# A nanobody against the helix and loops of PdeM

A phenylalanine projects from a helix of PdeM, a ligase-associated DNA damage response endonuclease from the Bacteroidota/Chlorobiota group. Hydrophobic loop residues and several basic side chains completed the site, where a 118-residue nanobody was placed. All structures and binding effects described here were computed, not measured in a laboratory.

Target sequence: MINDLPQIKIKDSTFIALPQKAFFWVEEFTLLLSDIHFGKTATFRAAGIAIPEGSTTDDLKRLSDAVELTNAKKIIFLGDLIHHRTGKTRLITEQLKNWIEKRPDKEFILITGNHDKSSDGISEIPQIKVVDELIIRNKFLLRHHPESQKGFFVICGHLHPAVRLRGTGHDSLRLACTHFSKNMAVLQAFGSFTGTSIIRPEPGDTVFMAHDGEVFSIKY

Starting nanobody: QVQLQESGGGLVQAGGSLRLSCAASAAIDDFDMVGWYRQAPGKERAAAAAAFANGSTYAADSVKGRFTISRDNAKNTVYLQMNSLKPEDTAVYYCAAIDPHSPPPDYWGQGTQVTVSS

Computed backbone of the complex, before any changes:
């Protein structure tokens, strides 16, 4: 099942694209994802839009499915884990804490992002190790922002990338994607309700699109 | 900065229809949400309808079934089709958008008046 999913090799590592909008790093037994924005729907409700509850539960179920599919030992969030601290985020923090406590054999790491600055909600979840960035295997630099660094392949988020595709019989189709370039991978946003930024892949780039429970790839 | 420009307001008899337009200076898919708020005389501004980045939509209970939000991505435009209008729908209608990286709502139009006569 997982062996049939699209993948890419970078340096000494293999990354498998998952339908849950995450990547599995085979050699590190690690699930990589970015930009969950837990609690975003509470922000819409504060703006007077009566969105039904349950988006956090849906996101956690999708995350559970990814963990079960891969049996990952480590989960790394590439920033923007909790969306905007408000008085309503305590329920969301409790849901996340309970979800993590049921997985005592897993390691959780948050690489800090824009919405994680205060870390107030995260401070209530001691099982999450919070770092600014992380170097793995002396070759990979994990950070939130898409900033290149000489000597490293950077893995990051923040941008919420998308590509524009032309389908037969339709206007252009815009799909959220993960963008692998020569020295960087920018992950598809994991969370629902997220706007995107169009990227323009260059020759040699690969993009992966998780959409409607399937994963597709395009090599440029 | 993103600019939102409403059009299509006016005077209409009860039972009639109007279509509001909101032209954005950026692609609609760049936003978490683009939607319509309204403010009736003496009332607070309230959400009427919204379109989200994931393709879903919202409509307030007071307008559900009568108002439909849609988009034309080629024109960076969001529409509010208002059918079966009632005098209670009389309000200034504002287009608003929420940016992925800023606290919402981030951007507002100038508003367009809709007046429904009996």
């Amino acid at each position: 099942m997982i062996n049939d999913l699209p993948q890419i090799k970078i340096k000494d590592s293999t990354f498998i694209a998952l339908p849950q909008k995450a990547f599995f790093w085979v050699e590190e037994f690690t699930l990589l994802l970015s930009d969950i924005h837990f609690g975003k729907t509470a922000t819409f409700r504060a703006a007077g839009i009566a969105i039904p509850e349950g988006s956090t539960t849906d996101d956690l179920k999708r995350l559970s499915d990814a963990v079960e599919l891969t049996n990952a030992k480590k989960i790394i969030f590439l920033g923007d884990l909790i969306h905007h601290r408000t008085g309503k985020t305590r329920l969301i923090t409790e849901q996340l804490k309970n979800w993590i406590e049921k997985r005592p054999d897993k390691e959780f790491i948050l690489i800090t992002g824009n919405h994680d600055k205060s870390s107030d909600g995260i401070s209530e979840i001691p099982q999450i190790k919070v770092v600014d960035e992380l170097i793995i295997r002396n070759k990979f630099l994990l950070r939130h922002h898409p900033e290149s660094q000489k000597g490293f392949f950077v893995i990051c988020g923040h941008l919420h990338p998308a590509v524009r595709l032309r389908g037969t019989g339709h206007d252009s189709l815009r799909l959220a994607c993960t963008h692998f370039s020569k020295n960087m991978a920018v992950l598809q946003a994991f969370g629902s309700f997220t706007g995107t930024s169009i990227i323009r892949p260059e020759p040699g780039d690969t993009v992966f699109m998780a959409h409607d429970g399937e994963v597709f790839s395009i090599k440029y | 900065q993103v600019q939102l420009q409403e059009s299509g307001g006016g005077l209409v008899q009860a039972g009639g229809s109007l279509r509001l337009s909101c032209a954005a200076s950026a692609a609609i898919d760049d936003f978490d949400m683009v939607g319509w708020y309204r403010q009736a005389p003496g009332k607070e501004r309230a959400a009427a309808a919204a379109a989200f980045a994931n393709g879903s939509t919202y409509a307030a209970d007071s307008v559900k079934g009568r108002f439909t939000i849609s988009r034309d991505n080629a024109k960076n435009t969001v529409y509010l089709q208002m059918n079966s209008l009632k005098p209670e729908d009389t309000a200034v209608y504002y287009c608003a958008a929420i940016d992925p990286h800023s606290p919402p709502p981030d951007y507002w139009g100038q508003g367009t008046q809709v007046t429904v006569s009996s």

Residues are numbered sequentially along each chain, without an antibody numbering scheme. That phenylalanine, target Phe44, lay against binder Asp32, Phe52 and Ile98. Each trial made replacements in the working design, the best binder up to that point, and was judged against it.

## CDR1 and the basic side chains

The first trial combined Asp30 to Gln, Asp32 to Thr and His101 to Leu, and the variant was predicted to bind far less tightly. No reliable pose emerged. Binder Asp30 and Asp32 had formed salt bridges with target Arg174 and Lys40, respectively, while His101 in CDR3 had rested against target His158. Neutral side chains cannot keep those bridges, a plausible cost, but no single replacement could be blamed.

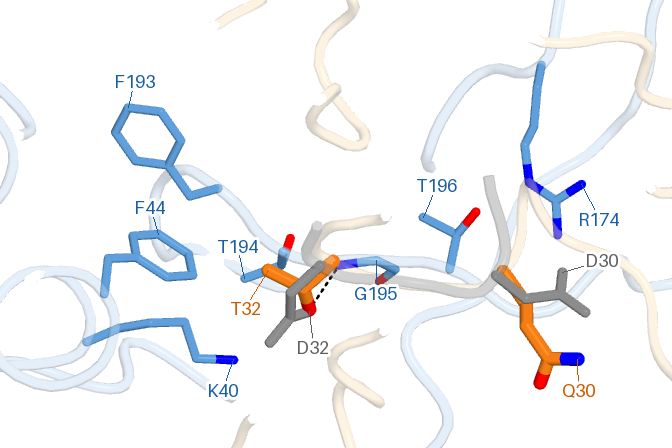
Asp32 to Thr and Asp30 to Gln near target Lys40, Phe44 and Arg174, with old side chains gray, new ones orange and target residues blue. Throughout, dashed lines are the polar contacts of just the one model drawn; the text follows the consensus of the predictions, so the two can differ.

Ala27 to Gly yielded a binder predicted to be about equivalent to the working design, and was not kept. The alanine had only grazed target Arg174, and glycine made no steady contact. Binder Asp29 gained a salt bridge to that arginine, while Ala53 lost contact with target Thr194. The methyl group apparently contributed little.

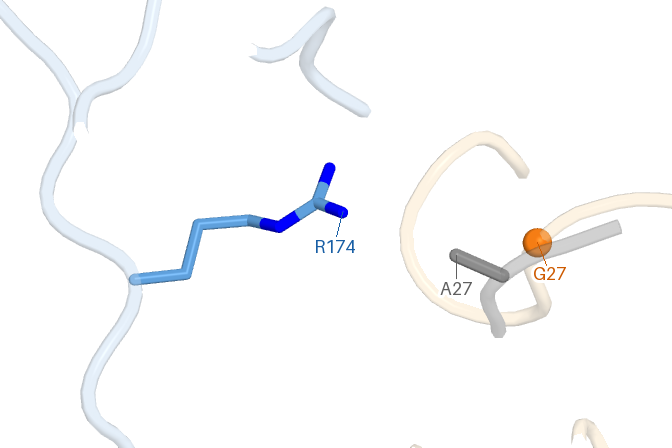
Ala27 to Gly beside target Arg174.

## CDR2, CDR3 and the central surface

With binder Ala50 to Lys, the modelled grip was far looser than before. This CDR2 alanine had lightly touched target Ile49, and the variant could not be placed with confidence. A long, charged side chain probably suited this close, hydrophobic spot poorly.

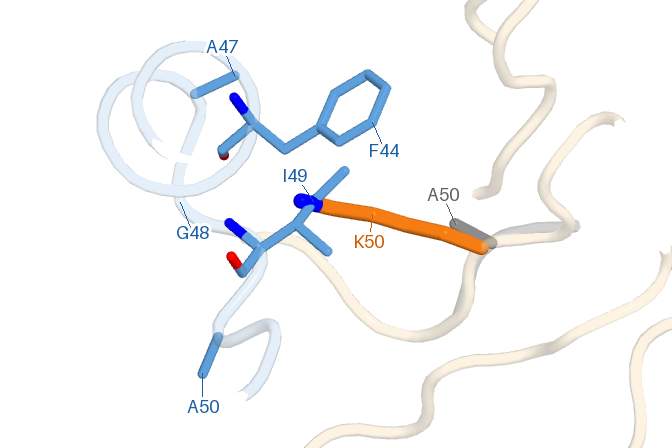
Binder Ala50 to Lys, laid onto the earlier design's pose, near target Phe44, Ala47 and Ile49.

Predicted affinity fell sharply after Pro100 to Leu. The CDR3 proline had lain against target Gly195, whereas the leucine variant had no dependable pose. Proline restricts the backbone, so its ring may have held the loop in a useful shape.

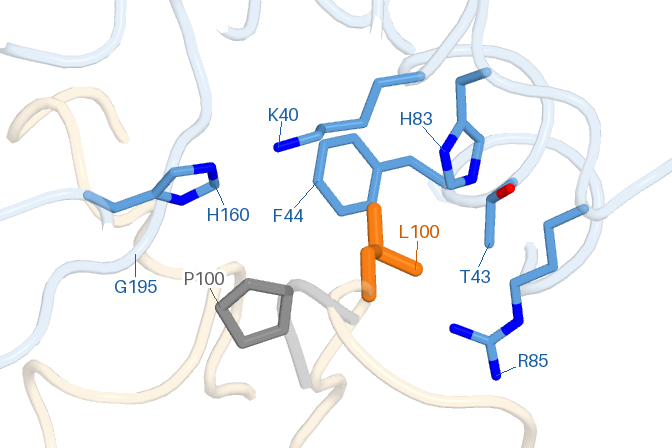
Pro100 to Leu among target Phe44, His83, His160 and Gly195.

Ala53 to Gly brought a decline in computed affinity. In CDR2, the alanine had nestled against target Phe193 and Thr194, which glycine merely brushed. Binder Pro100 also lost its packing with target Gly195. New contacts from binder Asp29 to target Arg174, and from His101 to target His158 and His160, did not compensate, suggesting that this methyl group filled useful space.

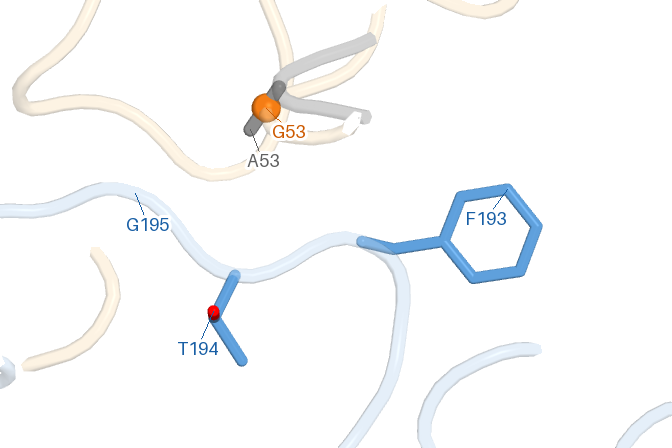
Ala53 to Gly beside target Phe193, Thr194 and Gly195.

The Ile98 to Thr variant was expected to bind about as tightly as the working design, which stayed unchanged. The smaller, more polar CDR3 residue kept only a faint contact with target Phe44, and binder Asp32 lost its own. Binder Pro104 reached that ring instead and Asn54 met target Ser192, perhaps offsetting the losses.

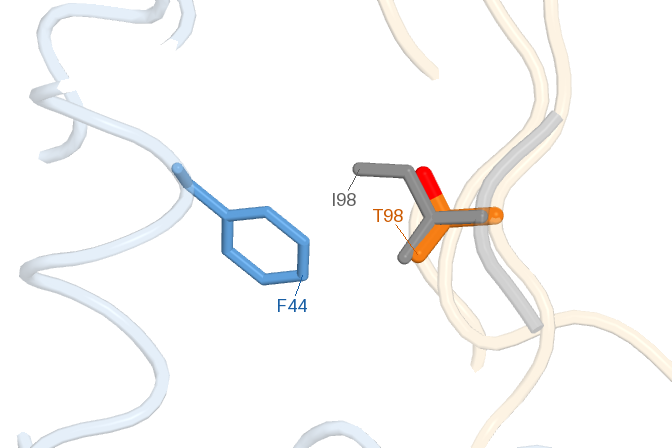
Ile98 to Thr next to target Phe44.

Tyr58 to Trp gave a tighter predicted binder and became the working design. Like tyrosine, this CDR2 tryptophan covered target Ile49 and Ala50, but it added a hydrogen bond to the backbone of target Ala50. The binder's own Ala50 also settled against target Ile49. Indole offers a broad face and an NH donor, which probably suited a hydrophobic loop with accessible backbone.

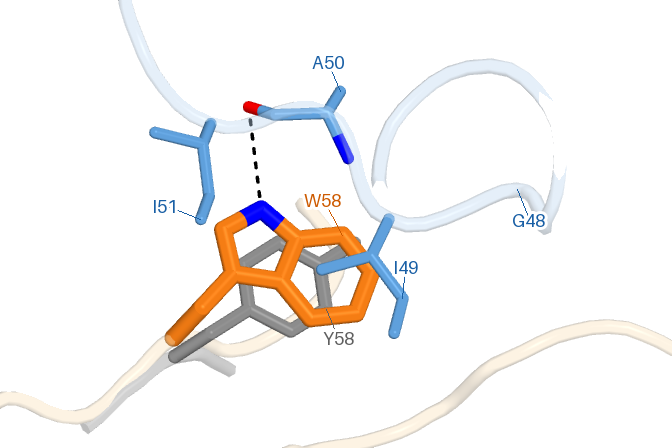
Tyr58 to Trp against target Ile49, Ala50 and Ile51.

Phe31 to Tyr, Phe52 to Tyr and Pro100 to Glu together left the modelled grip much looser, with no trustworthy pose. Binder Phe31 had skimmed target Gly195, and Phe52 had sat among target Phe44, Ile49, Ile51 and Phe193. Burying a hydroxyl in that cluster could be costly, but losing Pro100 might alone have explained the result.

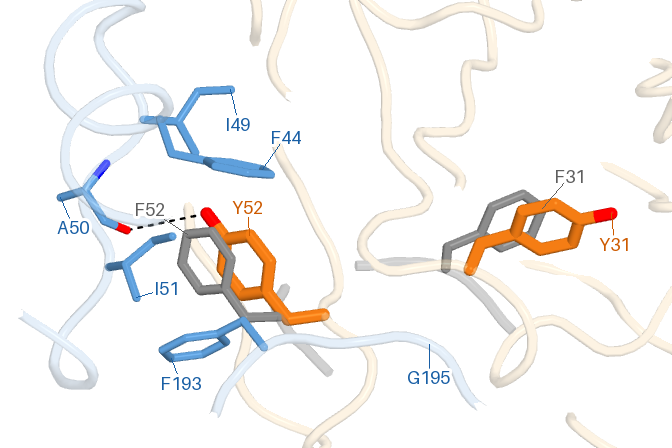
Phe52 to Tyr and Phe31 to Tyr near target Phe44, Ile49, Ile51, Phe193 and Gly195.

## The arginines and the neighboring lysine

Computed affinity improved after Ala27 to Asp, Asp29 to Glu and Asp30 to Ser, and all three were carried forward. Ser30 gave up the salt bridge to target Arg174, but Asp27 formed one. Glu29 bridged both target Arg164 and Arg174 while keeping the backbone hydrogen bond to target Thr196. The rearranged charges, including the longer glutamate, seemed to match the arginines better, although no replacement was tested separately.

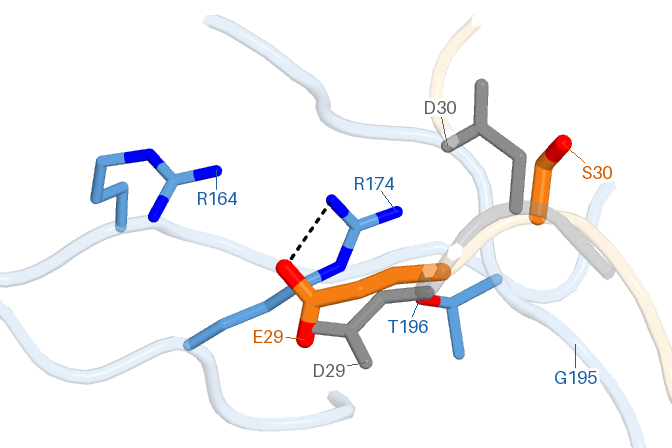
Asp29 to Glu and Asp30 to Ser near target Arg164, Arg174 and Thr196.

Ser30 to Gln, Asp32 to Pro and Pro100 to Ile caused a steep predicted decline. Gln30 remained as peripheral as serine. Pro32 lost the aspartate's salt bridge to target Lys40, its packing with Phe44 and its hydrogen bond to the Gly195 backbone. Ile100 reached target His37 and His160, while binder Ala53 slipped from target Thr194. Losing Asp32 was a plausible cause, though inseparable from another loss of Pro100.

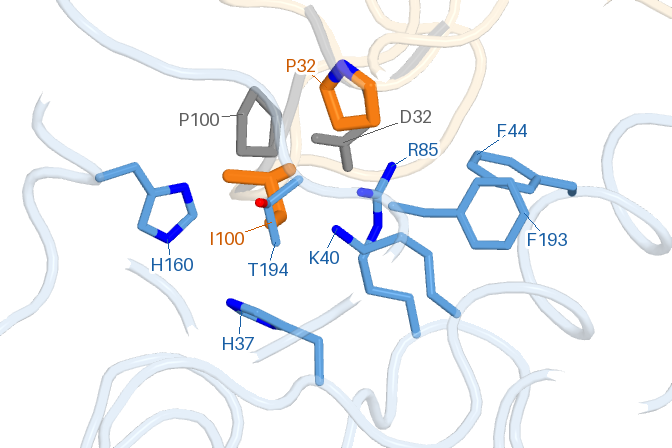
Asp32 to Pro and Pro100 to Ile near target His37, Lys40, Phe44 and His160.

## Around target Phe44

The Met33 to Phe variant was predicted to bind less tightly. Both side chains at this CDR1 position touched target Phe44 and Ile49, so the contacts did not explain the loss. A rigid ring may have fitted less comfortably than flexible methionine.

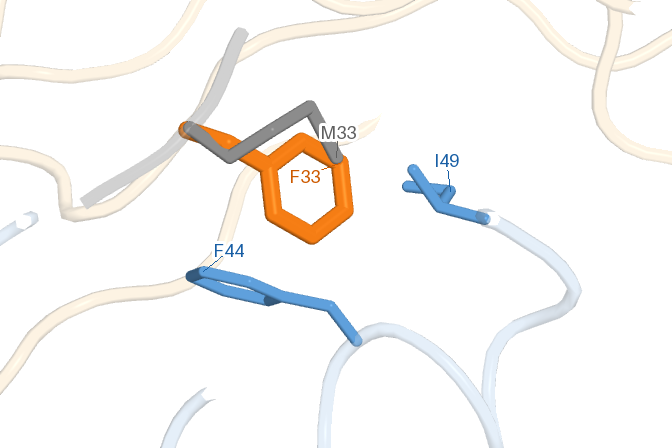
Met33 to Phe beside target Phe44 and Ile49.

Ile98 to Trp produced a binder of about equal predicted affinity and was set aside. The indole extended beyond target Phe44 to Thr43 and Ala47, and binder Ala53 gained contact with target Phe193, but Asp32 lost its packing with Phe44. Covering more of the helix brought no evident benefit.

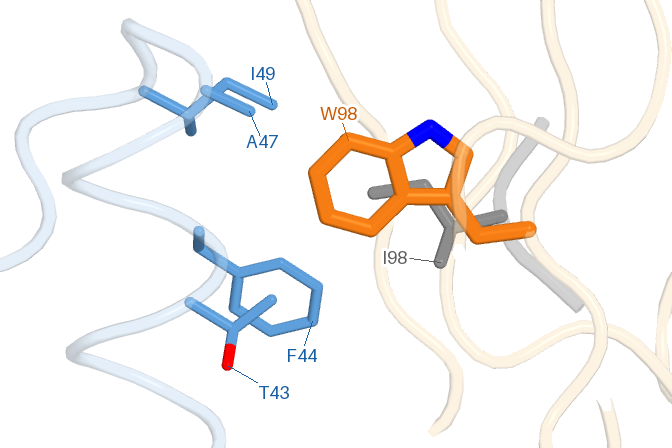
Ile98 to Trp near target Thr43, Phe44, Ala47 and Ile49.

Ile98 to Met tightened the modelled grip and entered the working design. Methionine leaned on target Phe44 just as isoleucine had, leaving the gain unexplained by contacts. Its unbranched, sulfur-containing chain may have conformed to the ring better than isoleucine, threonine or tryptophan.

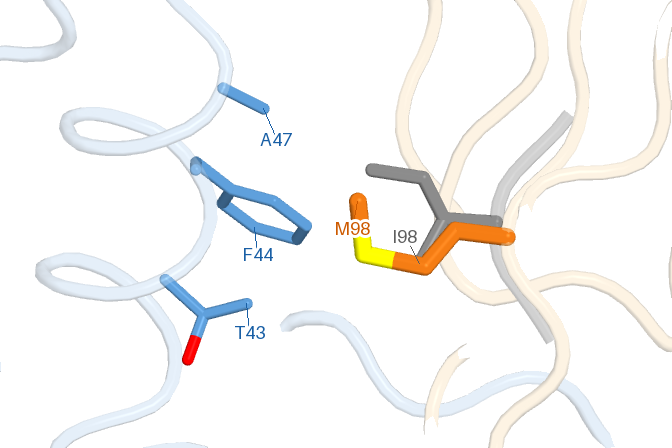
Ile98 to Met near target Thr43, Phe44 and Ala47.

## The CDR3 rim and the hydrophobic center

Predicted affinity was reduced after Met33 to Phe, Ser102 to Ala and Pro103 to Asp. Phe33 touched target Phe44 as well as Ile49. The two CDR3 positions had lacked steady contacts; now Ala102 grazed target His115, and Asp103 met target Thr43 and Arg85. Binder Tyr37 gained packing with target Ala47, but binder Ala50 and Ala53 withdrew from target Ile49 and Thr194, respectively. Phe33, already unfavorable alone, may have contributed.

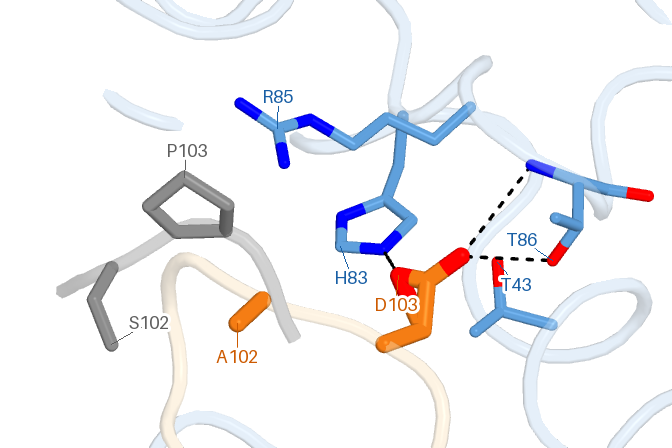
Pro103 to Asp and Ser102 to Ala near target Thr43, His83, Arg85 and Thr86, with the old binder laid onto the new pose.

Phe52 to Gly, Ala53 to Tyr and Ser102 to Ile led to a large drop in computed affinity. Gly52 kept only a glancing contact with target Phe193. Tyr53 lay along target Thr194, Gly195 and Thr196, and Ile102 found no steady partner. Binder Met33 reached target Ile51 and Phe193, and Asp32 hydrogen-bonded to target Thr194. Emptying the hydrophobic center was the likeliest cause, although the trial did not isolate it.

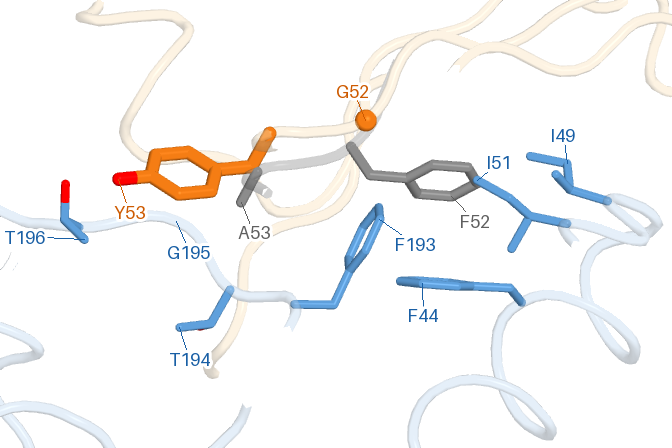
Ala53 to Tyr and Phe52 to Gly near target Phe44, Ile49, Ile51, Phe193 and Thr194.

The variant with Pro103 to Asp alone was expected to bind less tightly. Aspartate contacted target Arg85 and Thr86 and hydrogen-bonded to the Thr86 backbone, but binder His101 lost its hydrogen bond to the backbone of target His158. The proline had no steady target contact, so it probably helped by shaping CDR3.

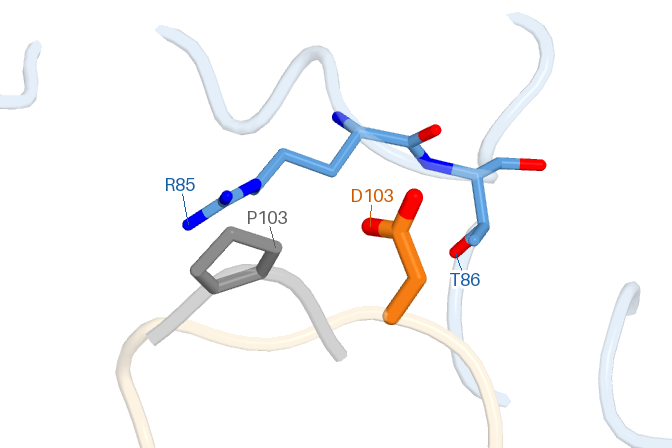
Pro103 to Asp beside target Arg85 and Thr86, with the old binder laid onto the new pose.

## The assembled interface

The best design carried Ala27 to Asp, Asp29 to Glu, Asp30 to Ser, Tyr58 to Trp and Ile98 to Met. It was predicted to bind far more tightly than the starting nanobody, with a confidently modelled interface.

Final nanobody: QVQLQESGGGLVQAGGSLRLSCAASADIESFDMVGWYRQAPGKERAAAAAAFANGSTWAADSVKGRFTISRDNAKNTVYLQMNSLKPEDTAVYYCAAMDPHSPPPDYWGQGTQVTVSS

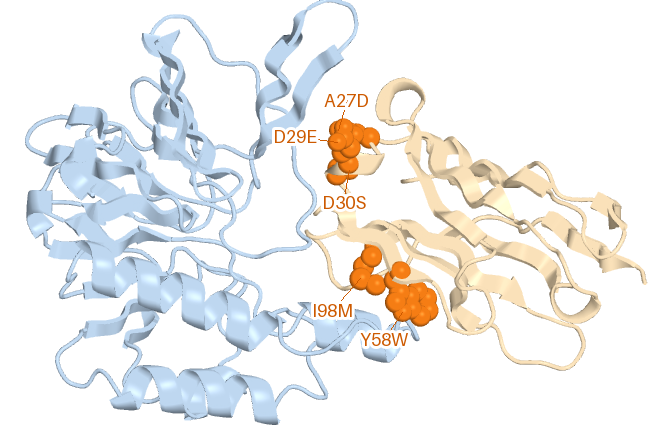
The whole final complex, with the target pale blue, the binder pale orange and side chains that differ from the start as orange spheres.

The predictions favored a closely fitted hydrophobic center. Binder Phe52 lay among target Phe44, Ile49, Ile51 and Phe193, supported by flexible methionines at binder positions 33 and 98 and small alanines at 50 and 53. At position 58, they favored tryptophan, which both covered the target loop and hydrogen-bonded to its backbone.

Around that center, the preferred design placed acidic Asp27 and Glu29 opposite the target arginines and retained Asp32 opposite target Lys40, though these residues were only changed to or from acids in combinations. In CDR3, it kept His101 against target His158, along with Pro100 and Pro103. The predictions argued against lysine at binder position 50, phenylalanine at 33, glycine at 53 and replacing either of those prolines, even when the replacement offered new contacts.